# Designing a minibinder against a RiboL-PSP-HEPN protein

The target was a RiboL-PSP-HEPN domain-containing protein from Bacteroidales.

Target sequence: MESIDNIRISLSEIDVLLDYASQNIGTISKYQLFNKVSIVLLSTKLEVFIEEFLEEHTLRALKGHTNKTIPNQLKDRYFDRAVDLISKERSRNKKNTLLTSLLTLYGNNEQSIDGIKNISPSTKFNYGKHGQTEIEELFKRHGLESFIINEETQKCLRLMNSLIAIRNNVIHQDATPSLTHLTVDEHQKNIQKFIQLIENDINSNKSVYYNE

Starting binder: SDDFDDSDDDKEKLFATISVLELLVENFKSNGDDKESYKGVFERMLKKYPKHKEIIDAYKERFLN

Here is the predicted structure of the unmutated complex.
């Protein structure tokens, strides 16, 4: 998947910043600055990756499945989204477009569903806090509940929640956290592990997720 | 006791349910070649919104007649 390849390449930027941090241990203001920028950049890369991955996951699922093969749990998420969108939509023509997508999903004859993206669950974080709970909800919303509740994944999410808390203190309170470049590297390694867990899960579940 | 807005959430869900039900009936009268797709959506609504069974059944009867 392109999102996985892109973040793995993009994380090399953190290595460069940490190298500069390590060269400036003797100058506390520079050392702290490089570590702070690295944490903020790292958390931003994680957020972008999650949204891009879930978008690719959605498109791949719709391309591979039909209305008859889509997992029932995911079908229920599409139903809930369609109902919400229809209730909030003011245009009769747009309401009917949404209903047509819903009817395709529940059609008696087997049909392609690559055209029902308009009723798919959102892949975006809500504006505001993007902690462990919000990540879990996004993954569950897209049929990845077994993955996200897994013990190994939960270990990654707890450390990621700490990363997001540090980033929030930096951005909202203009804090200069007491960090070492080794602590920042631990967070990066944790994100690399999370990405590997996602890749392993996808490769083990291509039939269920994508009808492949 | 002092409550959060659970009753407002229930009213919002009811409004959403009725909005979809009315659209289903109107769309079927105008374009309904595939009754089974519509029946499938009604059946899913009954499972998802058991609190609104009477309203859903009333619309389903209008659809069948």
């Amino acid at each position: 998947m392109e999102s996985i390849d892109n973040i793995r390449i993009s994380l090399s930027e953190i290595d460069v910043l940490l190298d500069y941090a390590s060269q400036n241990i003797g100058t506390i203001s520079k050392y702290q600055l490089f570590n702070k920028v690295s944490i903020v950049l790292l958390s931003t890369k994680l957020e972008v990756f999650i949204e891009e991955f879930l978008e690719e996951h959605t498109l791949r699922a719709l391309k591979g499945h039909t209305n008859k093969t889509i997992p029932n749990q995911l079908k229920d998420r599409y139903f809930d989204r369609a109902v919400d969108l229809i209730s909030k939509e003011r245009s009769r023509n747009k309401k009917n477009t949404l209903l047509t997508s819903l009817l395709t999903l529940y059609g008696n004859n087997e049909q392609s569903i690559d055209g029902i993206k308009n009723i798919s669950p959102s892949t975006k974080f809500n504006y505001g806090k993007h902690g462990q709970t919000e990540i879990e909800e996004l993954f569950k919303r897209h049929g990845l509940e077994s993955f996200i509740i897994n013990e190994e994944t939960q270990k990654c999410l707890r450390l990621m929640n700490s990363l997001i808390a540090i980033r929030n203190n930096v951005i909202h309170q203009d804090a200069t956290p007491s960090l070492t470049h080794l602590t920042v590297d631990e967070h990066q390694k944790n994100i690399q592990k999370f990405i590997q867990l996602i890749e392993n899960d996808i490769n083990s579940n291509k039939s269920v997720y994508y009808n492949e | 006791s002092d409550d959060f807005d659970d009753s407002d959430d229930d009213k919002e869900k009811l409004f959403a349910t009725i909005s979809v039900l009315e659209l289903l009936v109107e769309n079927f009268k105008s374009n309904g070649d595939d009754k089974e797709s519509y029946k499938g959506v009604f059946e899913r609504m009954l499972k998802k919104y058991p609190k609104h069974k009477e309203i859903i059944d009333a619309y389903k009867e209008r659809f069948l007649n």

Every structure and outcome here was predicted by computer, and none was confirmed by experiment.

## The two helices and the loop beyond them

Round 1 made Phe4Ile and Arg44Met, and the binder's predicted affinity climbed, so both were carried forward. In the binder's second helix, Arg44 had formed a salt bridge with target Asp76. Methionine gave this up but still lay against target Phe79 and Tyr106, rings that may suit a nonpolar neighbour. Binder Asn27 also gained a hydrogen bond to target Asn96. Position 4, in the binder's N-terminal loop, made no lasting contact either way, though neither edit was tested alone.

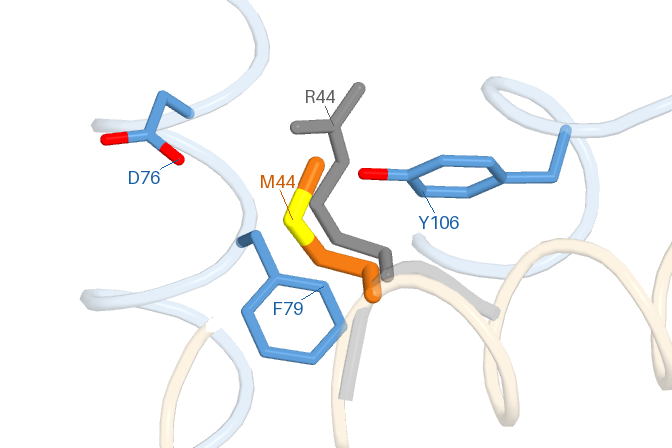
Arg44Met, with the old side chain in gray, the new one in orange, and target Asp76, Phe79 and Tyr106 in blue. These views use one predicted model apiece and draw its polar contacts as dashes; the text counts only contacts that most of the models share.

Round 2 combined Leu23Asp, Asn27Thr and Met45Glu, for a large loss of predicted affinity. In the first helix, Leu23 had nestled among target Ile86, Arg92, Lys95 and Leu99, while Asn27 met target Asn96 and Leu99. In the second, Met45 had rested on target Phe79. No replacement held a contact, and the binder sat differently, plausibly because charged groups suit these nonpolar sites poorly.

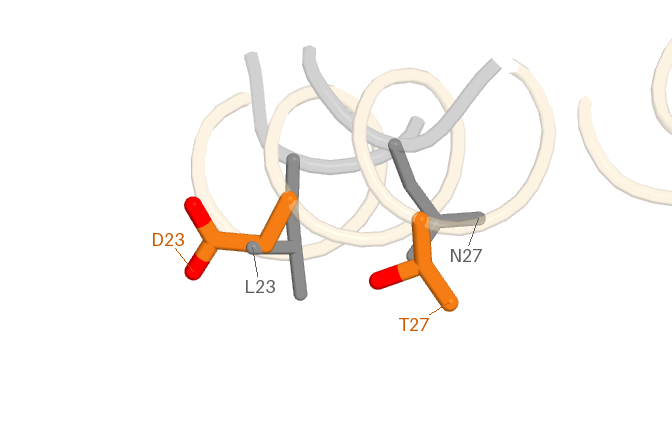
Leu23Asp and Asn27Thr, with the old binder superimposed on the new pose.

In round 3, Met45Trp with Tyr49Phe was compared with the running best, and its predicted binding was far worse. Binder Met45 had leaned on target Phe79, and Tyr49, in the following loop, had grazed target Phe79 and Val83. Tryptophan may have been too bulky, but the variant could not be placed reliably enough to tell.

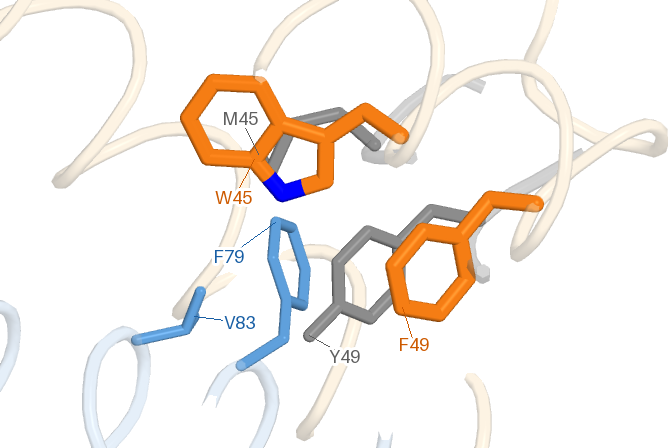
Met45Trp and Tyr49Phe beside target Phe79 and Val83.

After Phe15Thr, Ser19Asn and Leu24Phe in round 4, the modelled affinity was much lower. Along the first helix, binder position 19 lost its contact with target Ser87, as did position 15, whose touch had been faint. Binder Phe24 still met target Leu99, and binder Lys48 settled against target Asp80. Either the loss at Ser87 or the larger ring could have been responsible.

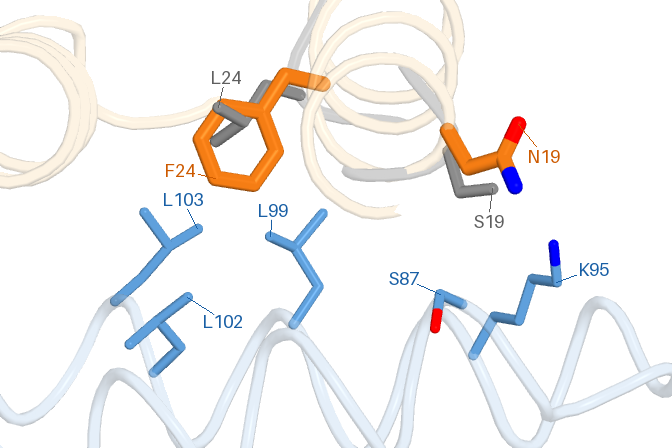
Leu24Phe and Ser19Asn with target Ser87, Lys95, Leu99, Leu102 and Leu103.

When round 5 made Phe15Lys, Glu36Ala and Lys48Glu, predicted affinity fell sharply. Lys48, in the binder's second helix, had formed salt bridges with target Asp76 and Asp80. Glutamate put a negative charge beside those same acids, making repulsion the likeliest explanation. The other changes looked milder: binder Ala36 still touched target Asn108, and position 15 lost only a glancing contact.

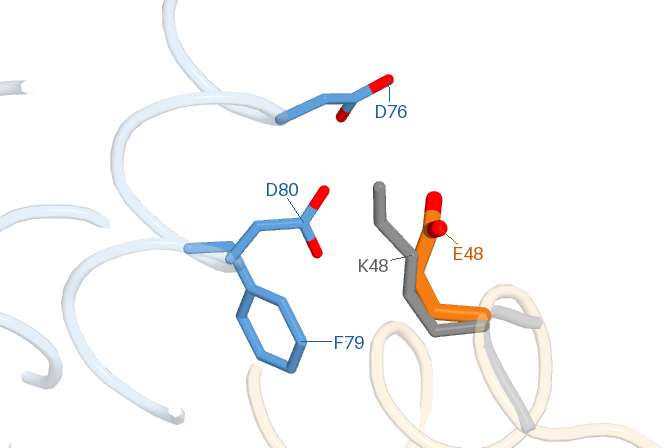
Lys48Glu near target Asp76, Phe79 and Asp80.

Round 6 paired Leu24Phe with Met45His and brought a large predicted loss. The binder's leucine had contacted target Leu99, and its methionine target Phe79. Rigid rings, one of them polar, may have fitted worse than these flexible chains, but the modelled complex was too uncertain to show new contacts.

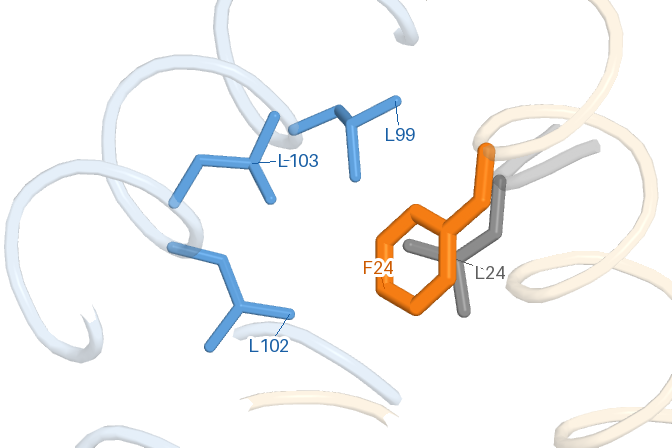
Leu24Phe facing target Leu99, Leu102 and Leu103.

## The surfaces around target Ser87 and Leu103

The round 7 variant, Ala16Val with Ser37Val, was predicted to bind worse than the running best. In the first helix, Val16 pressed on target Ser87, which alanine had only brushed. In the second, Val37 kept serine's contact with target Leu103 and added target Gly107. The added contacts did not explain the decline.

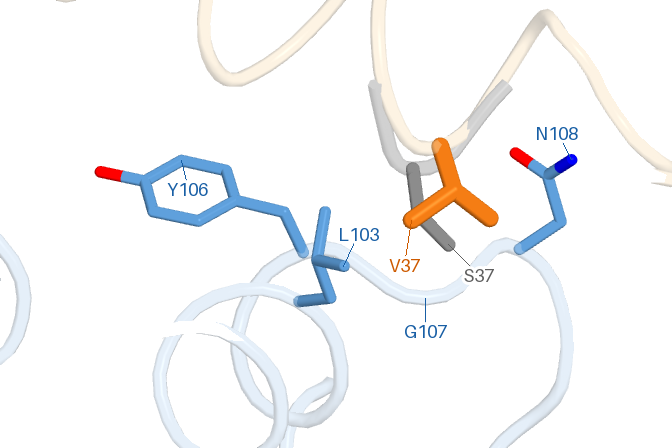
Ser37Val beside target Leu103, Tyr106, Gly107 and Asn108.

After Ala16Val, Leu23Phe and Met44Leu in round 8, the expected affinity was far lower. No dependable binding arrangement emerged. A ring may have overfilled the space that binder Leu23 occupied between target Ile86 and Leu99, or branched leucine may have followed target Phe79 and Tyr106 less readily than methionine.

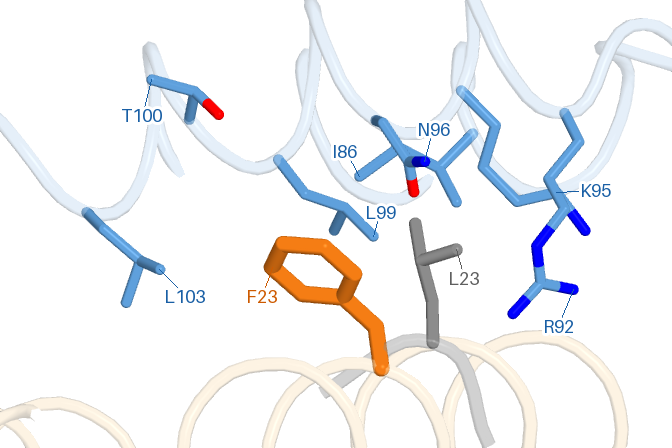
Leu23Phe among target residues including Ile86, Arg92, Lys95 and Leu99.

With Ala16Val, Ser37Ile and Met45Leu in round 9, predicted affinity dropped steeply. Binder Val16 lay against target Val83 and Ser87, while Ile37 and Leu45 kept their target partners, Leu103 and Phe79. However, binder Val20 parted from target Ile86, suggesting that the new shapes disturbed the fit nearby.

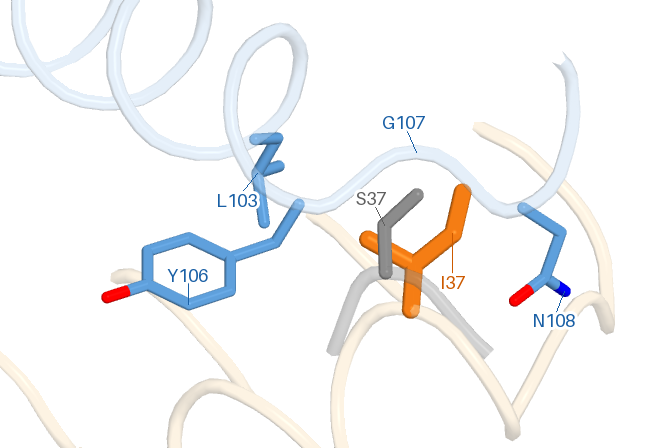
Ser37Ile with target Leu103, Tyr106, Gly107 and Asn108.

Round 10 tried Ser37Ile with Gly40Tyr, at a large cost in predicted affinity. In the second helix, Ile37 reached target Gly107 as well as Leu103, but Tyr40 only skimmed target Tyr106 and Asn108. Binder Asp34 gained a hydrogen bond to target Asn108, while binder Asn27, Glu36 and Val41 lost their links to target Asn96, Asn108 and Leu102, respectively. The extra bulk may have displaced them.

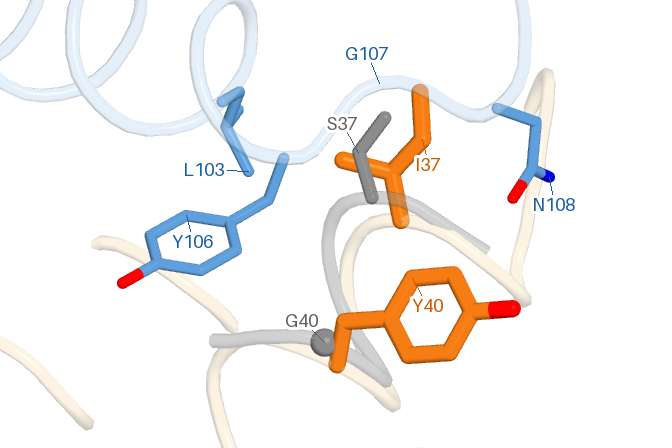
Ser37Ile and Gly40Tyr near target Leu103, Tyr106, Gly107 and Asn108.

Round 11 set Phe15Met, Val20Met and Leu24Phe against the running best, and computed binding was worse. Binder Val20 had touched target Val83 and Ile86, whereas methionine met only Ile86, so compact valine may have fitted better. Binder Phe24 stayed on target Leu99, and Met15 found no partner. New contacts from binder Ala16 and Lys48 to target Ser87 and Asp80 did not compensate.

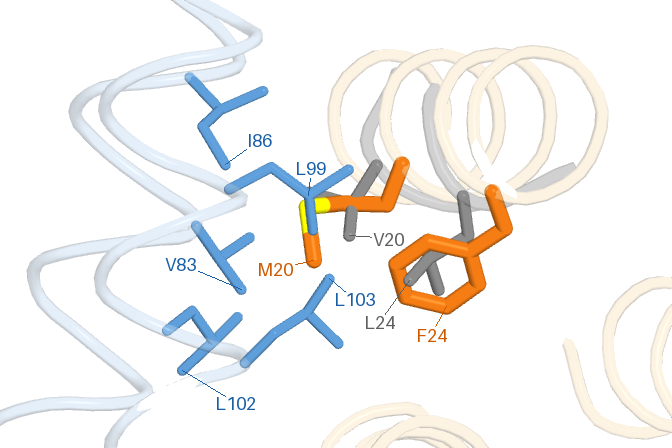
Val20Met and Leu24Phe with target Val83, Ile86, Leu99, Leu102 and Leu103.

## The N-terminal loop and the polar helix positions

After Asp3Ser and Asp5Phe in round 12, predicted affinity was higher, and this variant became the running best. Neither loop aspartate had held on to the target. Now binder Ser3 hydrogen-bonded to target Asp80, and binder Phe5 lay across target Phe79, Asp80 and Val83. Binder Asp2 also gained a salt bridge to target Arg81 and a hydrogen bond to the backbone of target Ser122. Shedding negative charge near Asp80 while adding a nonpolar ring probably let the loop dock.

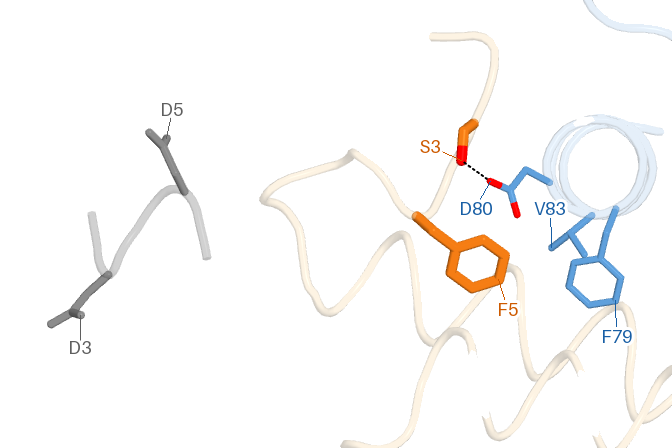
Asp5Phe and Asp3Ser beside target Phe79, Asp80 and Val83, with the old binder superimposed on the new pose.

When round 13 made Ser3Ala, Glu26Leu and Ser37Asn, modelled affinity fell a long way. Lacking a hydroxyl, binder Ala3 lost the hydrogen bond to target Asp80, and binder Asp2 released target Arg81 and Ser122. Leu26, in the first helix, could not keep glutamate's salt bridge to target Arg92. Binder Asn37 merely grazed target Leu103 and Tyr106, where serine had sat closely. Any of these losses could have mattered.

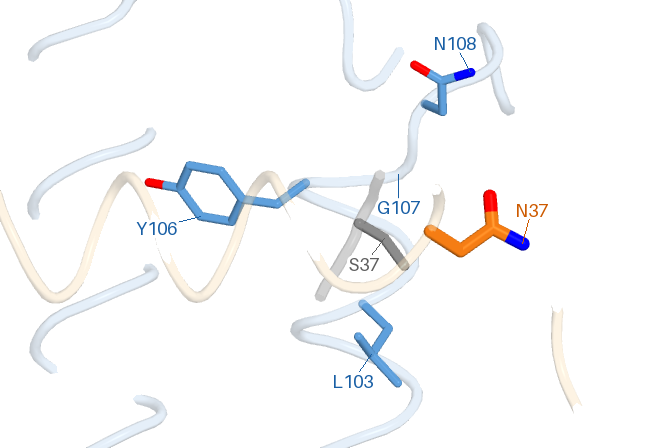
Ser37Asn near target Leu103, Tyr106, Gly107 and Asn108.

Round 14 introduced Ser19Val, Lys39Ile and Glu43Asn, giving a predicted affinity gain and a new running best. Binder Val19 contacted target Ser87 as serine had, perhaps offering more nonpolar surface. Positions 39 and 43, in the second helix, had no stable target contact before or after. Binder Ile4 slipped off target Val83 and Asp84, and binder Phe5 off target Asp80, so the contacts left the gain largely unexplained.

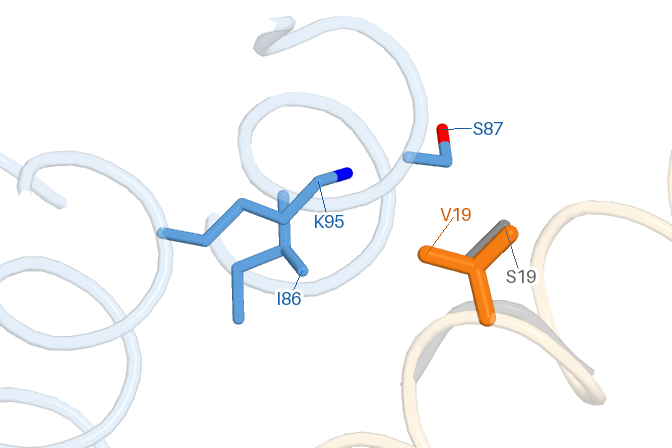
Ser19Val with target Ile86, Ser87 and Lys95.

In round 15, Glu26Val with Ser37Asn was predicted to bind far worse than the running best. Valine removed the salt bridge to target Arg92. Binder Asn37 traded target Leu103 and Tyr106 for Gly107 and a hydrogen bond to the Asn108 backbone, while binder Asn27 lost its bond to target Asn96. As in round 13, binder positions 26 and 37 changed together, so their effects could not be separated.

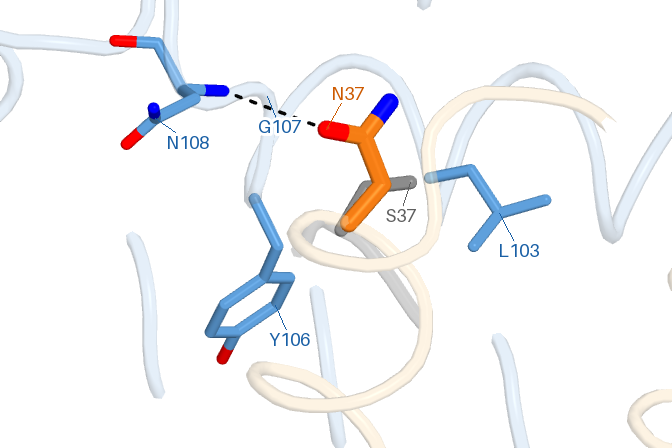
Ser37Asn beside target Leu103, Tyr106, Gly107 and Asn108.

After Ser3Asp, Ser37Tyr and Gly40Ala in round 16, predicted affinity was much lower. Binder Asp3 lost serine's hydrogen bond to target Asp80, possibly through repulsion. Binder Tyr37 kept target Leu103 but exchanged Tyr106 for Gly107, and binder Ala40, like glycine, scarcely reached Tyr106. Although binder Leu23 and Tyr49 gained packing, binder Lys48 lost its salt bridge to target Asp76.

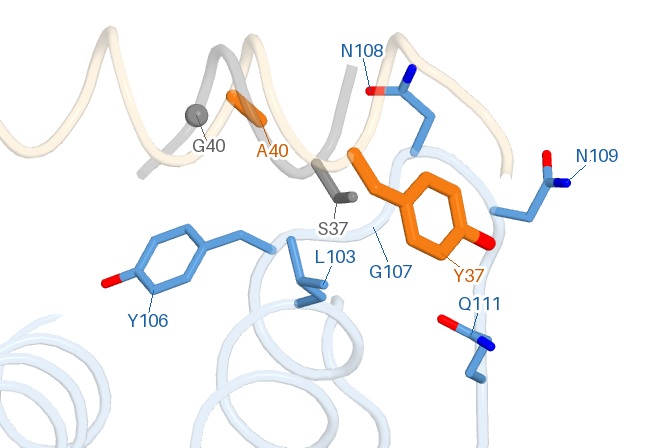
Ser37Tyr and Gly40Ala among target residues including Leu103, Tyr106, Gly107 and Asn108.

## The whole interface

The best design came from round 14 and was predicted to bind far better than the start. It carried Asp3Ser, Phe4Ile, Asp5Phe, Ser19Val, Lys39Ile, Glu43Asn and Arg44Met.

Final binder: SDSIFDSDDDKEKLFATIVVLELLVENFKSNGDDKESYIGVFNMMLKKYPKHKEIIDAYKERFLN

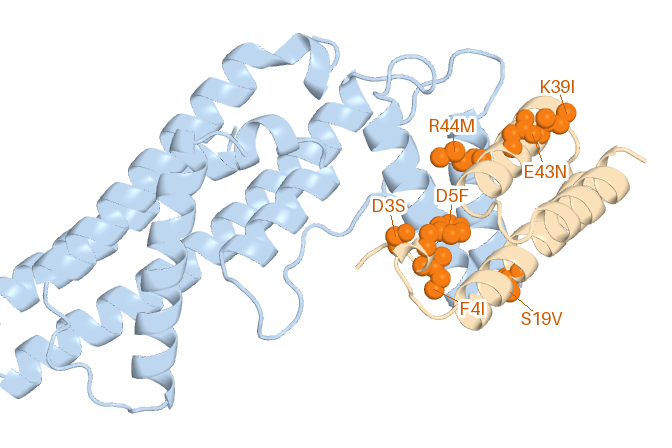
The final complex, with the target in pale blue, the binder in pale orange, and side chains that differ from the start as orange spheres.

The predictions favored moderately sized nonpolar side chains on the binder's helices. Val19 and Val20 covered target Val83, Ile86 and Ser87, while Leu23 and Leu24 met target Leu99. Binder Val41, Met44 and Met45 covered target Leu102, Tyr106 and Phe79. Rings served at binder Tyr38, against target Leu103, and at Phe5 in the loop, against target Phe79 and Val83.

Around this core, the predictions favored matched polar partners on the binder: Asp2 for target Arg81 and Arg141, Ser3 for target Asp80, Glu26 for target Arg92, Asn27 for target Asn96, and Lys48 for target Asp76 and Asp80.

Because edits always came in groups, advice on single positions remained an inference. With that caution, the predictions favored keeping a small serine at binder position 37, avoiding acids at 3, 23, 45 and 48, and avoiding rings at 23, 24 and 45.